User: Which surface of large ribosomal subunit protein bL17 does this nanobody cover?

Target sequence: MRHRIAHRKLNMPVSHRKALLKSLACSLFINKRIKTSLARAKEAQKIIERIITISKKDDTASRRLAFSYLQSKEAVKALYSEELNPVRERNGGYTRIVKIGPRKGDGAEMAVLELVF

Starting nanobody: QVQLQESGGGLVQAGGSLRLSCAASGYTGPFQYMGWYRQAPGKEREFVAAIYLYGVTDYADSVKGRFTISRDNAKNTVYLQMNSLKPEDTAVYYCAASEYPDEPPGYWGQGTQVTVSS

Co-folded model of the target and the binder:
Amino acid sequence: MRHRIAHRKLNMPVSHRKALLKSLACSLFINKRIKTSLARAKEAQKIIERIITISKKDDTASRRLAFSYLQSKEAVKALYSEELNPVRERNGGYTRIVKIGPRKGDGAEMAVLELVF
Amino acid sequence: QVQLQESGGGLVQAGGSLRLSCAASGYTGPFQYMGWYRQAPGKEREFVAAIYLYGVTDYADSVKGRFTISRDNAKNTVYLQMNSLKPEDTAVYYCAASEYPDEPPGYWGQGTQVTVSS
Repeated sequence: MRHRIAHRKLNMPVSHRKALLKSLACSLFINKRIKTSLARAKEAQKIIERIITISKKDDTASRRLAFSYLQSKEAVKALYSEELNPVRERNGGYTRIVKIGPRKGDGAEMAVLELVF
Repeated sequence: QVQLQESGGGLVQAGGSLRLSCAASGYTGPFQYMGWYRQAPGKEREFVAAIYLYGVTDYADSVKGRFTISRDNAKNTVYLQMNSLKPEDTAVYYCAASEYPDEPPGYWGQGTQVTVSS
């Protein structure tokens, strides 16, 4: 049986949280849906929808700004792909969150965050 | 059963370089998070570097500019290139991994010793 060690000194610092949110955003644009905790989905959703708004104008400046958020060439390529055109063309409501119940271990409420086509 | 195996540790003079590797077995997909932690004698284990599935990285301030983390998703392997090594980098280096990017590492290697002499 796996133990969760409650006194672990491996708590993620604030810089980890920023990297985590960038990673979730990258995964969403590349895979179109991600599974994560509800709390992280809500945090990531704010950043993701800002990035989508930026991407509506496809020029060098918008791609550089999107890269500053994502830090992944693969994710920026996915964001500006023809596949994601329907998402970028929406007038808001680019993503949705679907709750899927608690995960094992810490019992965190889990969710699917997905792009709306 | 997931296992993480570190390699590449050893003795090196200050200013030198080492490359650590950590291969995961018993897991069918790429981990969302892979990283390195270290523990020096008499000190607590501390974060060194992490890399997420699509290339986002994070580094402890003490190693920025000297260490580079990378991964090979097909092999489920993470690497730590350590340049400009200092005696204070002496520690046991542990590989860590997580299935979800938003949880603490759930999988750990046994560690590899890195010793940097003056």

Advisor: It covers a helical face of the target, from Ser15 to Ile30, plus a neighbouring patch containing Lys35, Thr36, Ser37, Arg40 and Arg103. The binder's CDR2 loop lies along the helix, CDR3 reaches the neighbouring patch, and its framework touches target Leu10 and His16. Numbering is sequential along each chain, with no antibody scheme. All structures and binding effects here are computed by a prediction model, not measured in a laboratory.

User: With the starting design as the reference, what does Asp58Phe + Asp102Gln do to the binder?

Advisor: Predicted binding is weaker. Binder Asp58 hydrogen-bonds to target Ser15 and the His16 backbone, while binder Asp102 bonds to target Thr36 and Ser37 and forms a salt bridge with Arg103. The variant has no reliable pose, but losing these carboxylates is a plausible cause.

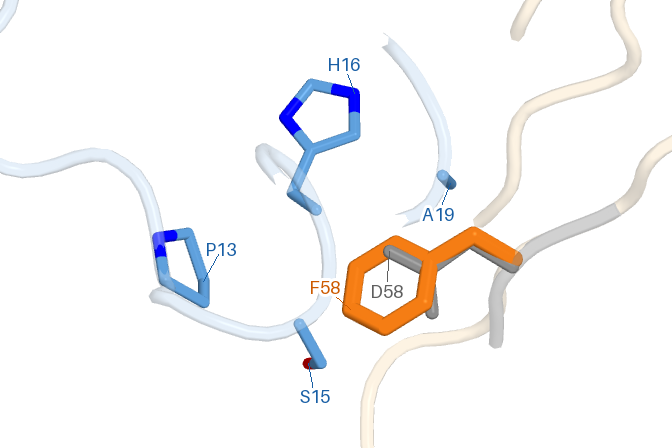
Asp58Phe near target Ser15, His16 and Ala19, with the old side chain gray, the new one orange and target residues blue. Here and below, any dashes link polar atoms that lie close in one sampled model; the text follows the consensus of the predictions, so the two can differ.

User: What about Tyr52Leu + Tyr54Gln?

Advisor: This is a much poorer predicted binder. In the reference's CDR2, Tyr52 rests on target Ala19, Leu20 and Ser23, and Tyr54 lies against target Cys26, Ser27, Ile30 and Glu74. The variant cannot be placed with confidence; reduced nonpolar cover of the helix may be responsible.

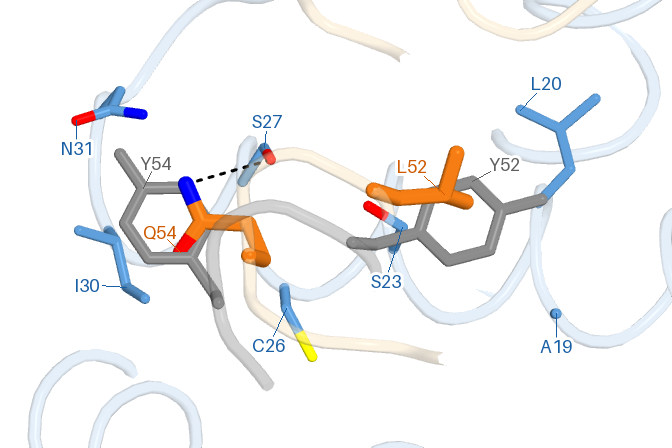
Tyr52Leu + Tyr54Gln beside target Ala19, Leu20, Ser23, Cys26 and Ser27.

User: And Pro30Ser + Gln32Glu, in CDR1?

Advisor: It ranks about level with the reference and is not adopted. Binder position 30 has no lasting target contact either way, and position 32 only grazes target Ser27, so both seem peripheral.

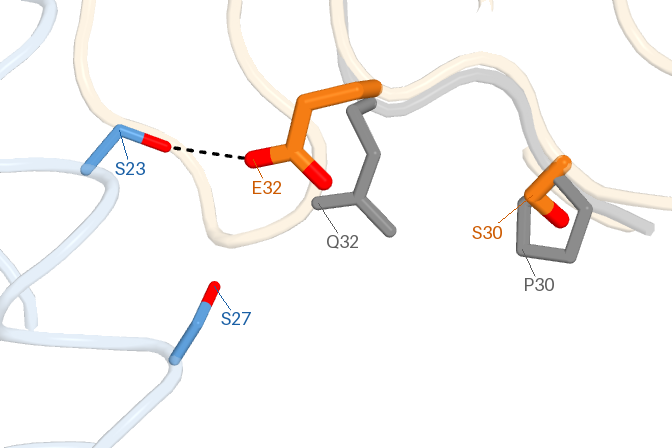
Pro30Ser + Gln32Glu with target Ser23 and Ser27.

User: How does Asp58Gln + Asp102Gln fare?

Advisor: Predicted affinity decreases, and the pose is uncertain. Glutamine can hydrogen-bond, but it is longer than aspartate and neutral. Polarity alone apparently cannot preserve both the Asp58 bonds at the target's helix and the Asp102 pairing with target Arg103.

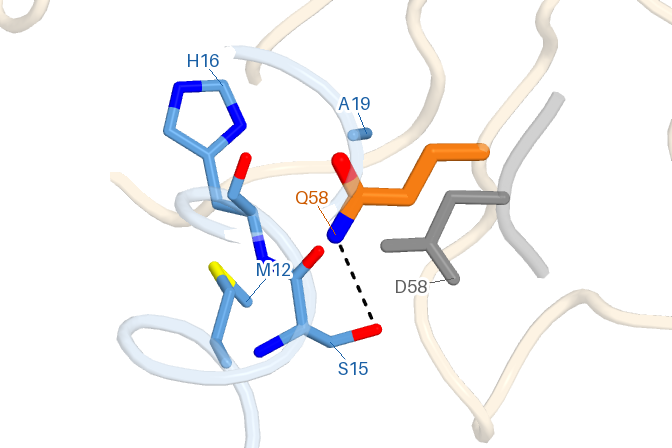
Asp58Gln near target Ser15, His16 and Ala19.

User: What happens with Tyr54Val + Pro104Tyr?

Advisor: Predicted binding is much stronger, and this variant becomes the reference. Binder Val54 gives up the tyrosine's hydrogen bonds to target Asn31 and Ser72 and sits compactly against Ser23, Cys26 and Ser27. Binder Tyr104 reaches target His7 and Leu10, where proline had no stable contact. Binder Val56 also gains target Ser23, and binder Tyr100 gains target Met110. A closer helix fit and added CDR3 packing could both contribute.

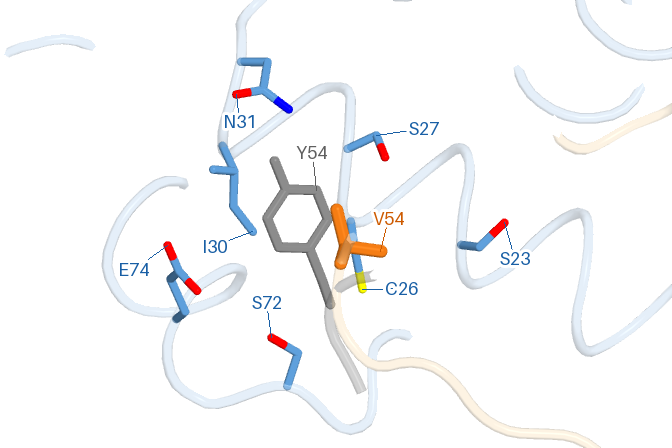
Tyr54Val with target Ser23, Cys26, Ser27, Ile30 and Asn31.

User: What does Val54Thr + Pro101Arg do?

Advisor: It ranks far lower, with no dependable pose. Threonine puts a hydroxyl into Val54's contact with the target helix, and arginine puts a long, charged chain where binder Pro101 meets target Leu20 and Leu24. Either could disturb nonpolar packing.

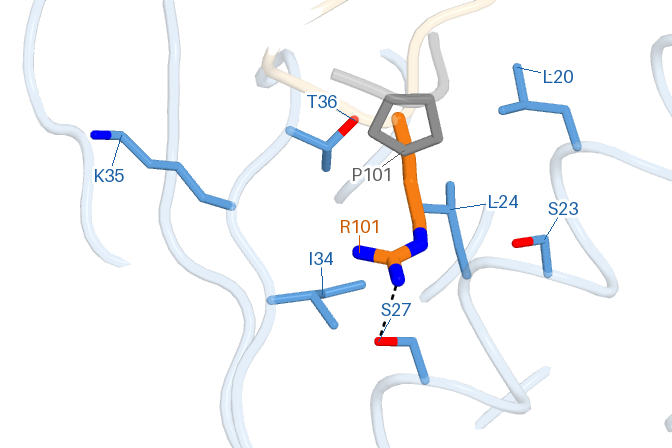
Pro101Arg near target Leu20, Leu24 and Lys35.

User: And Val54Asn + Tyr104Ser?

Advisor: Predicted affinity drops sharply, and the binder's placement is unclear. Asparagine is more polar than the valine facing target Cys26, and serine is probably too short to reach target His7 and Leu10 as Tyr104 does.

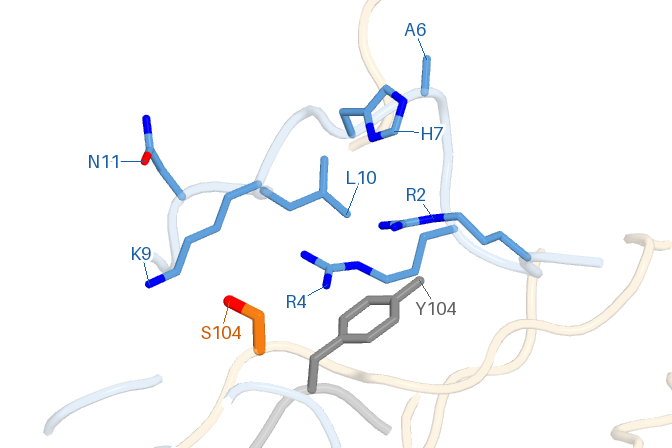
Tyr104Ser near target His7, Lys9 and Leu10.

User: What about Tyr52Trp + Pro105Asn?

Advisor: This is a better predicted binder and takes over as the reference. Binder Trp52 keeps target Ala19, Leu20 and Ser23 and extends to His16, suggesting room for a broader ring. Binder Asn105 just brushes target Leu10, where proline had no steady partner. The pose shifts: binder Tyr33 now hydrogen-bonds to target His16, and binder Tyr104 moves onto target Met12 and His16. The contacts point toward tryptophan, though its effect is not isolated.

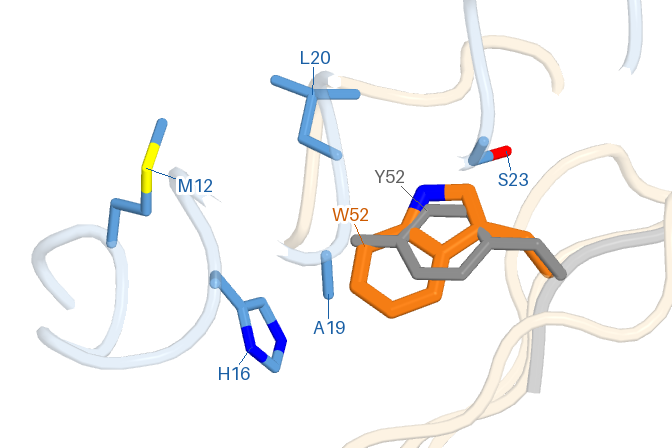
Tyr52Trp against target His16, Ala19, Leu20 and Ser23.

User: How does Asp58Asn + Pro101Lys compare?

Advisor: Predicted binding is far weaker, and no trustworthy pose emerges. Asparagine keeps the size of binder Asp58 but removes its charge beside target Ser15 and His16. Lysine brings positive charge to the site where binder Pro101 touches target Leu20, Leu24 and Thr36, which probably suits it poorly.

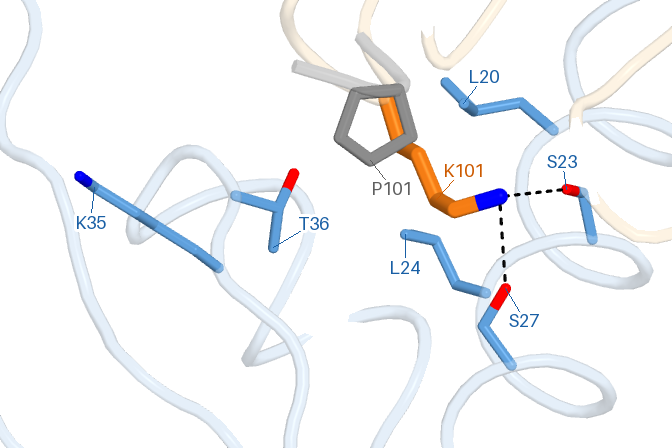
Pro101Lys near target Leu20, Leu24 and Thr36.

User: What does Trp52Ala + Asn105Glu give?

Advisor: A much poorer predicted binder, without a well-defined pose. Alanine cannot span target His16 to Ser23 as Trp52 does. Binder Asn105 has little contact to lose, so the missing ring is the likelier cause, although the added charge may matter.

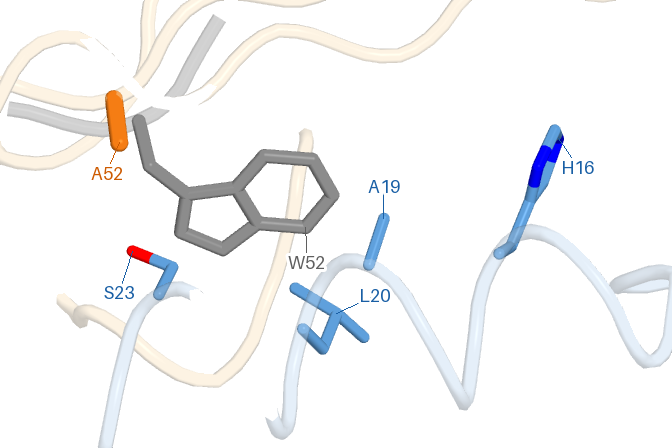
Trp52Ala facing target His16, Ala19, Leu20 and Ser23.

User: And Asp102Asn + Tyr104Met?

Advisor: It ranks far below the reference. In a shifted pose, binder Asn102 retains only target Leu20, losing Arg40, the bonds to Thr36 and Ser37, and the Arg103 salt bridge. Binder Met104 leaves target Met12 and His16 and skims Arg8 and Arg103. Asparagine's similar shape seems insufficient to hold the polar network.

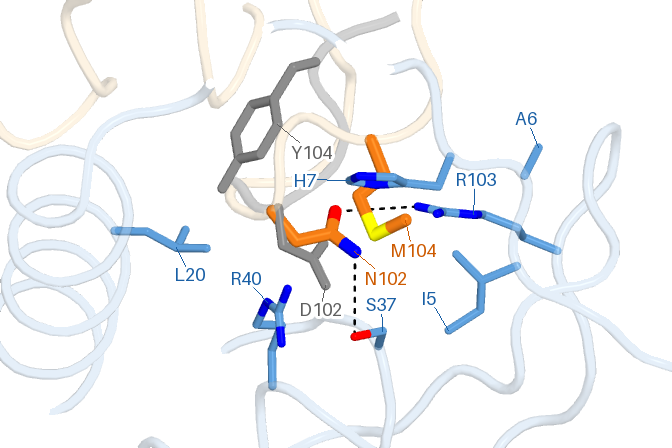
Asp102Asn + Tyr104Met with target His7, Leu20, Ser37, Arg40 and Arg103.

User: What happens with Pro101Arg + Tyr104Phe?

Advisor: Predicted affinity decreases greatly. Binder Arg101 still meets target Leu20 and Leu24, and trades Thr36 for a hydrogen bond to the Lys35 backbone. Binder Phe104 moves from target Met12 and His16 to Arg103, Gly105 and Asp106, while binder Asp58 loses its bond to the target's His16 backbone. The new contacts apparently fail to offset a looser hold around His16.

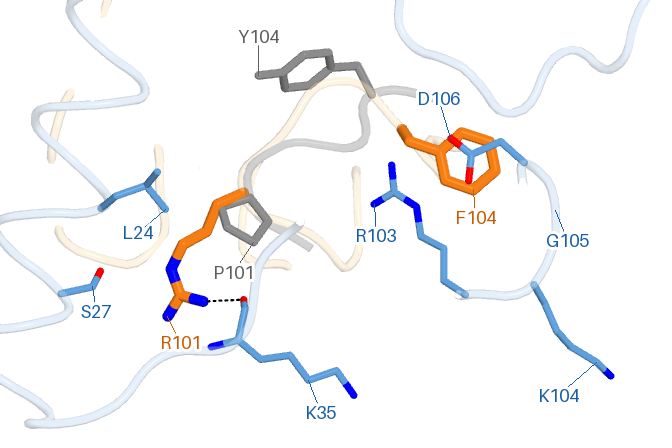
Pro101Arg + Tyr104Phe with target Leu24, Lys35, Arg103, Gly105 and Asp106.

User: What about Trp52His + Tyr104Ile?

Advisor: Predicted binding is much weaker. Binder His52 hydrogen-bonds to target Ser23 and keeps Leu20, but the smaller ring misses His16 and Ala19. Binder Ile104 turns to target Arg103 and Asp106. As the pose shifts, binder Tyr33 also leaves target His16, so uncovering that residue may be costly.

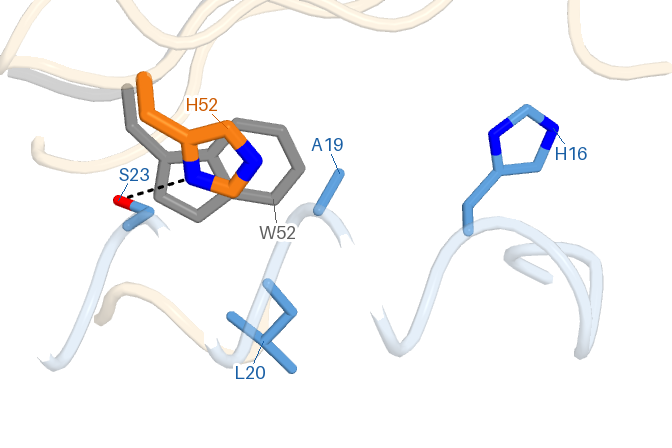
Trp52His beside target His16, Ala19, Leu20 and Ser23.

User: How does Val56Pro + Asn105Leu fare?

Advisor: It ranks lower. Binder Leu105 gains packing with target Leu10, Asn11 and Met12, plus a backbone hydrogen bond. However, binder Pro56 only grazes target Ala19, whereas valine covers Ala19, Lys22 and Ser23. The pose moves, and binder Trp52 loses target His16. The gain on the target's loop seems not to repay the loss on its helix.

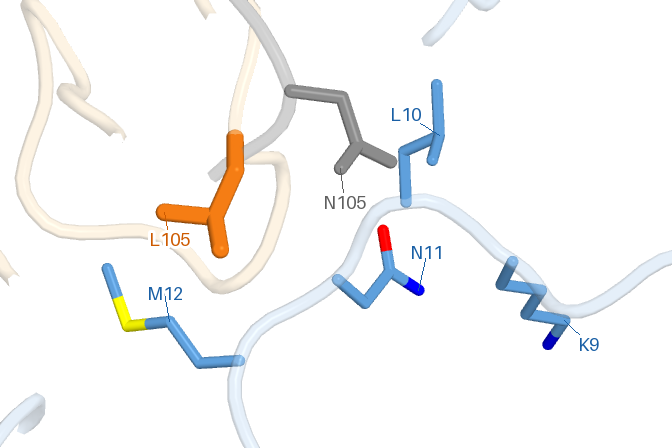
Asn105Leu beside target Leu10, Asn11 and Met12.

User: And Tyr100His + Tyr104Phe?

Advisor: This is a far poorer predicted binder. Binder Tyr100 lies on target Arg103 and Met110, but histidine finds no lasting contact. Binder Phe104 again moves to target Arg103, Gly105 and Asp106, and binder Asp102 loses target Arg40 and a bond to Ser37. The contacts do not explain why phenylalanine sits so differently from tyrosine.

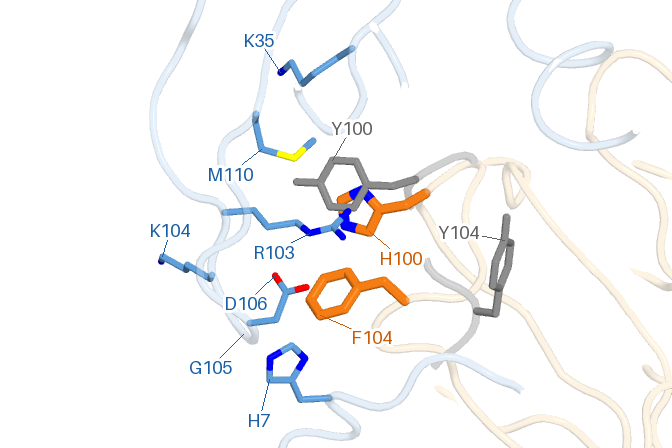
Tyr100His + Tyr104Phe with target Arg103, Gly105, Asp106 and Met110.

User: What does Tyr33Ile + Asp102Trp do?

Advisor: Predicted affinity falls steeply, and the pose is unresolved. Isoleucine cannot supply binder Tyr33's hydrogen bond to target His16. Bulky, neutral tryptophan is probably ill-suited to Asp102's place among target Thr36, Ser37 and Arg103.

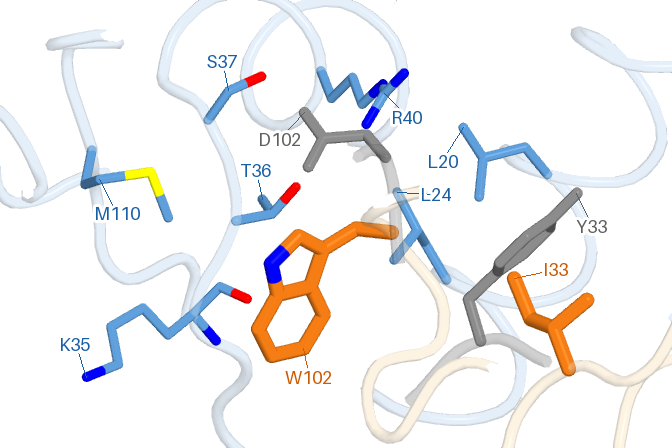
Tyr33Ile + Asp102Trp with target Leu20, Thr36, Ser37 and Arg40.

User: What about Asp58Glu + Tyr100Gly?

Advisor: The variant ranks much lower. Binder Glu58 keeps the charge but touches only target Ala19, without the bonds to Ser15 and His16, hinting that length matters. Glycine at binder position 100 gives up target Arg103 and Met110. The pose shifts, and binder Asp102 loses its bonds to target Thr36 and the Ser37 backbone.

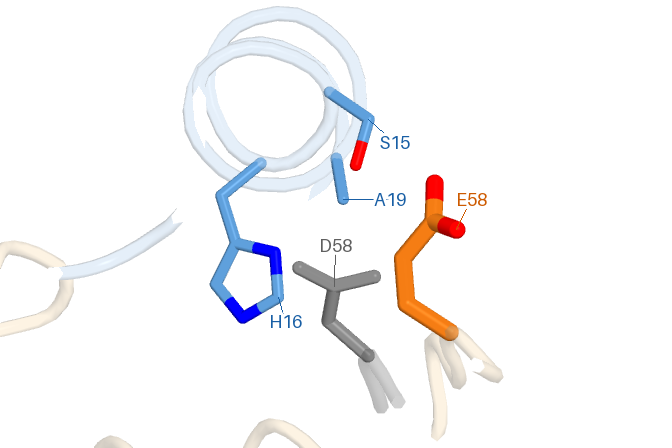
Asp58Glu near target Ser15, His16 and Ala19.

User: How does Glu103Asp + Asn105His compare?

Advisor: Predicted binding is stronger, making this the reference. Binder Glu103 touches target Arg103 but lies near the like charge of target Asp106; the shorter aspartate keeps the contact without that close approach. Binder His105 rests against target Arg4, where asparagine only brushed Leu10. Less repulsion, added packing or both may account for the gain.

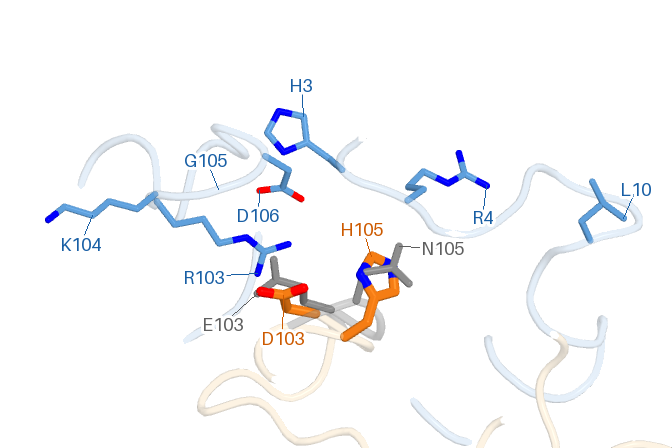
Glu103Asp + Asn105His with target Arg4, Leu10, Arg103 and Asp106.

User: And Tyr33Thr + Asp102Asn?

Advisor: Predicted affinity decreases markedly, with no convincing pose. Threonine is probably too short to reach target His16 as binder Tyr33 does, and asparagine cannot form binder Asp102's salt bridge with target Arg103.

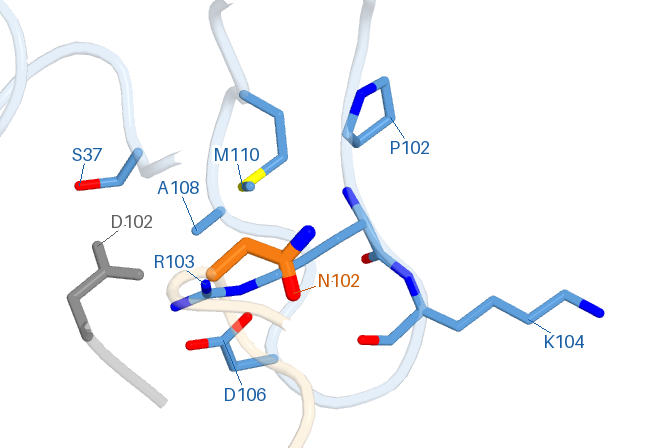
Asp102Asn, laid onto the earlier design's pose, near target Ser37, Arg103 and Met110.

User: Which design ranks highest overall?

Advisor: The one carrying Tyr52Trp + Tyr54Val + Glu103Asp + Pro104Tyr + Pro105His relative to the start. It is a far better predicted binder than the starting nanobody, and its interface is modelled with confidence.

Final sequence: QVQLQESGGGLVQAGGSLRLSCAASGYTGPFQYMGWYRQAPGKEREFVAAIWLVGVTDYADSVKGRFTISRDNAKNTVYLQMNSLKPEDTAVYYCAASEYPDDYHGYWGQGTQVTVSS

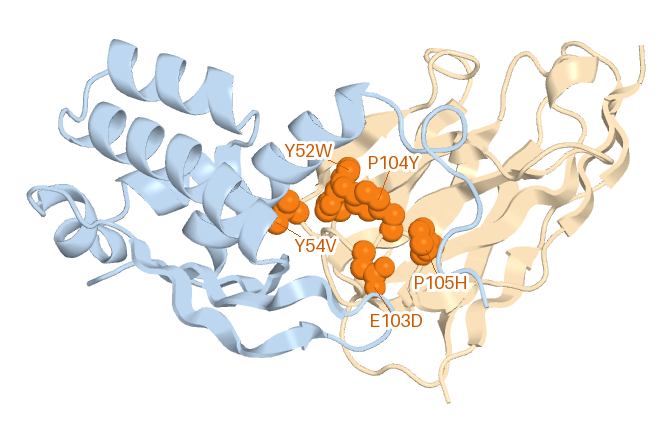
The whole final complex, with the target pale blue, the binder pale orange and side chains that differ from the start as orange spheres.

User: What does this target want from a binder?

Advisor: Along the target's helix, the predictions favor a broad aromatic ring at binder position 52, with tryptophan spanning His16 to Ser23. Beside it they favor compact nonpolar side chains, binder Val54 and Val56. Target His16 is a hub, met by binder Tyr33, Phe47, Trp52, Asp58 and Tyr104.

They also favor short carboxylates at two polar sites: binder Asp58 at target Ser15 and His16, and binder Asp102 at target Thr36, Ser37 and Arg103. In the rest of the binder's CDR3, Tyr100 covers target Lys35, Arg103 and Met110, Pro101 meets target Leu24, Asp103 avoids target Asp106, and His105 reaches target Arg4.

Replacements always come in pairs here, so each single preference is an inference. With that caution, the predictions favor avoiding neutral or longer substitutes for binder Asp58 and Asp102, smaller side chains at 33, 52 and 100, and polar substitutes for Val54. They also argue against proline at 56, positive charge at 101, and giving up Tyr104, even for phenylalanine.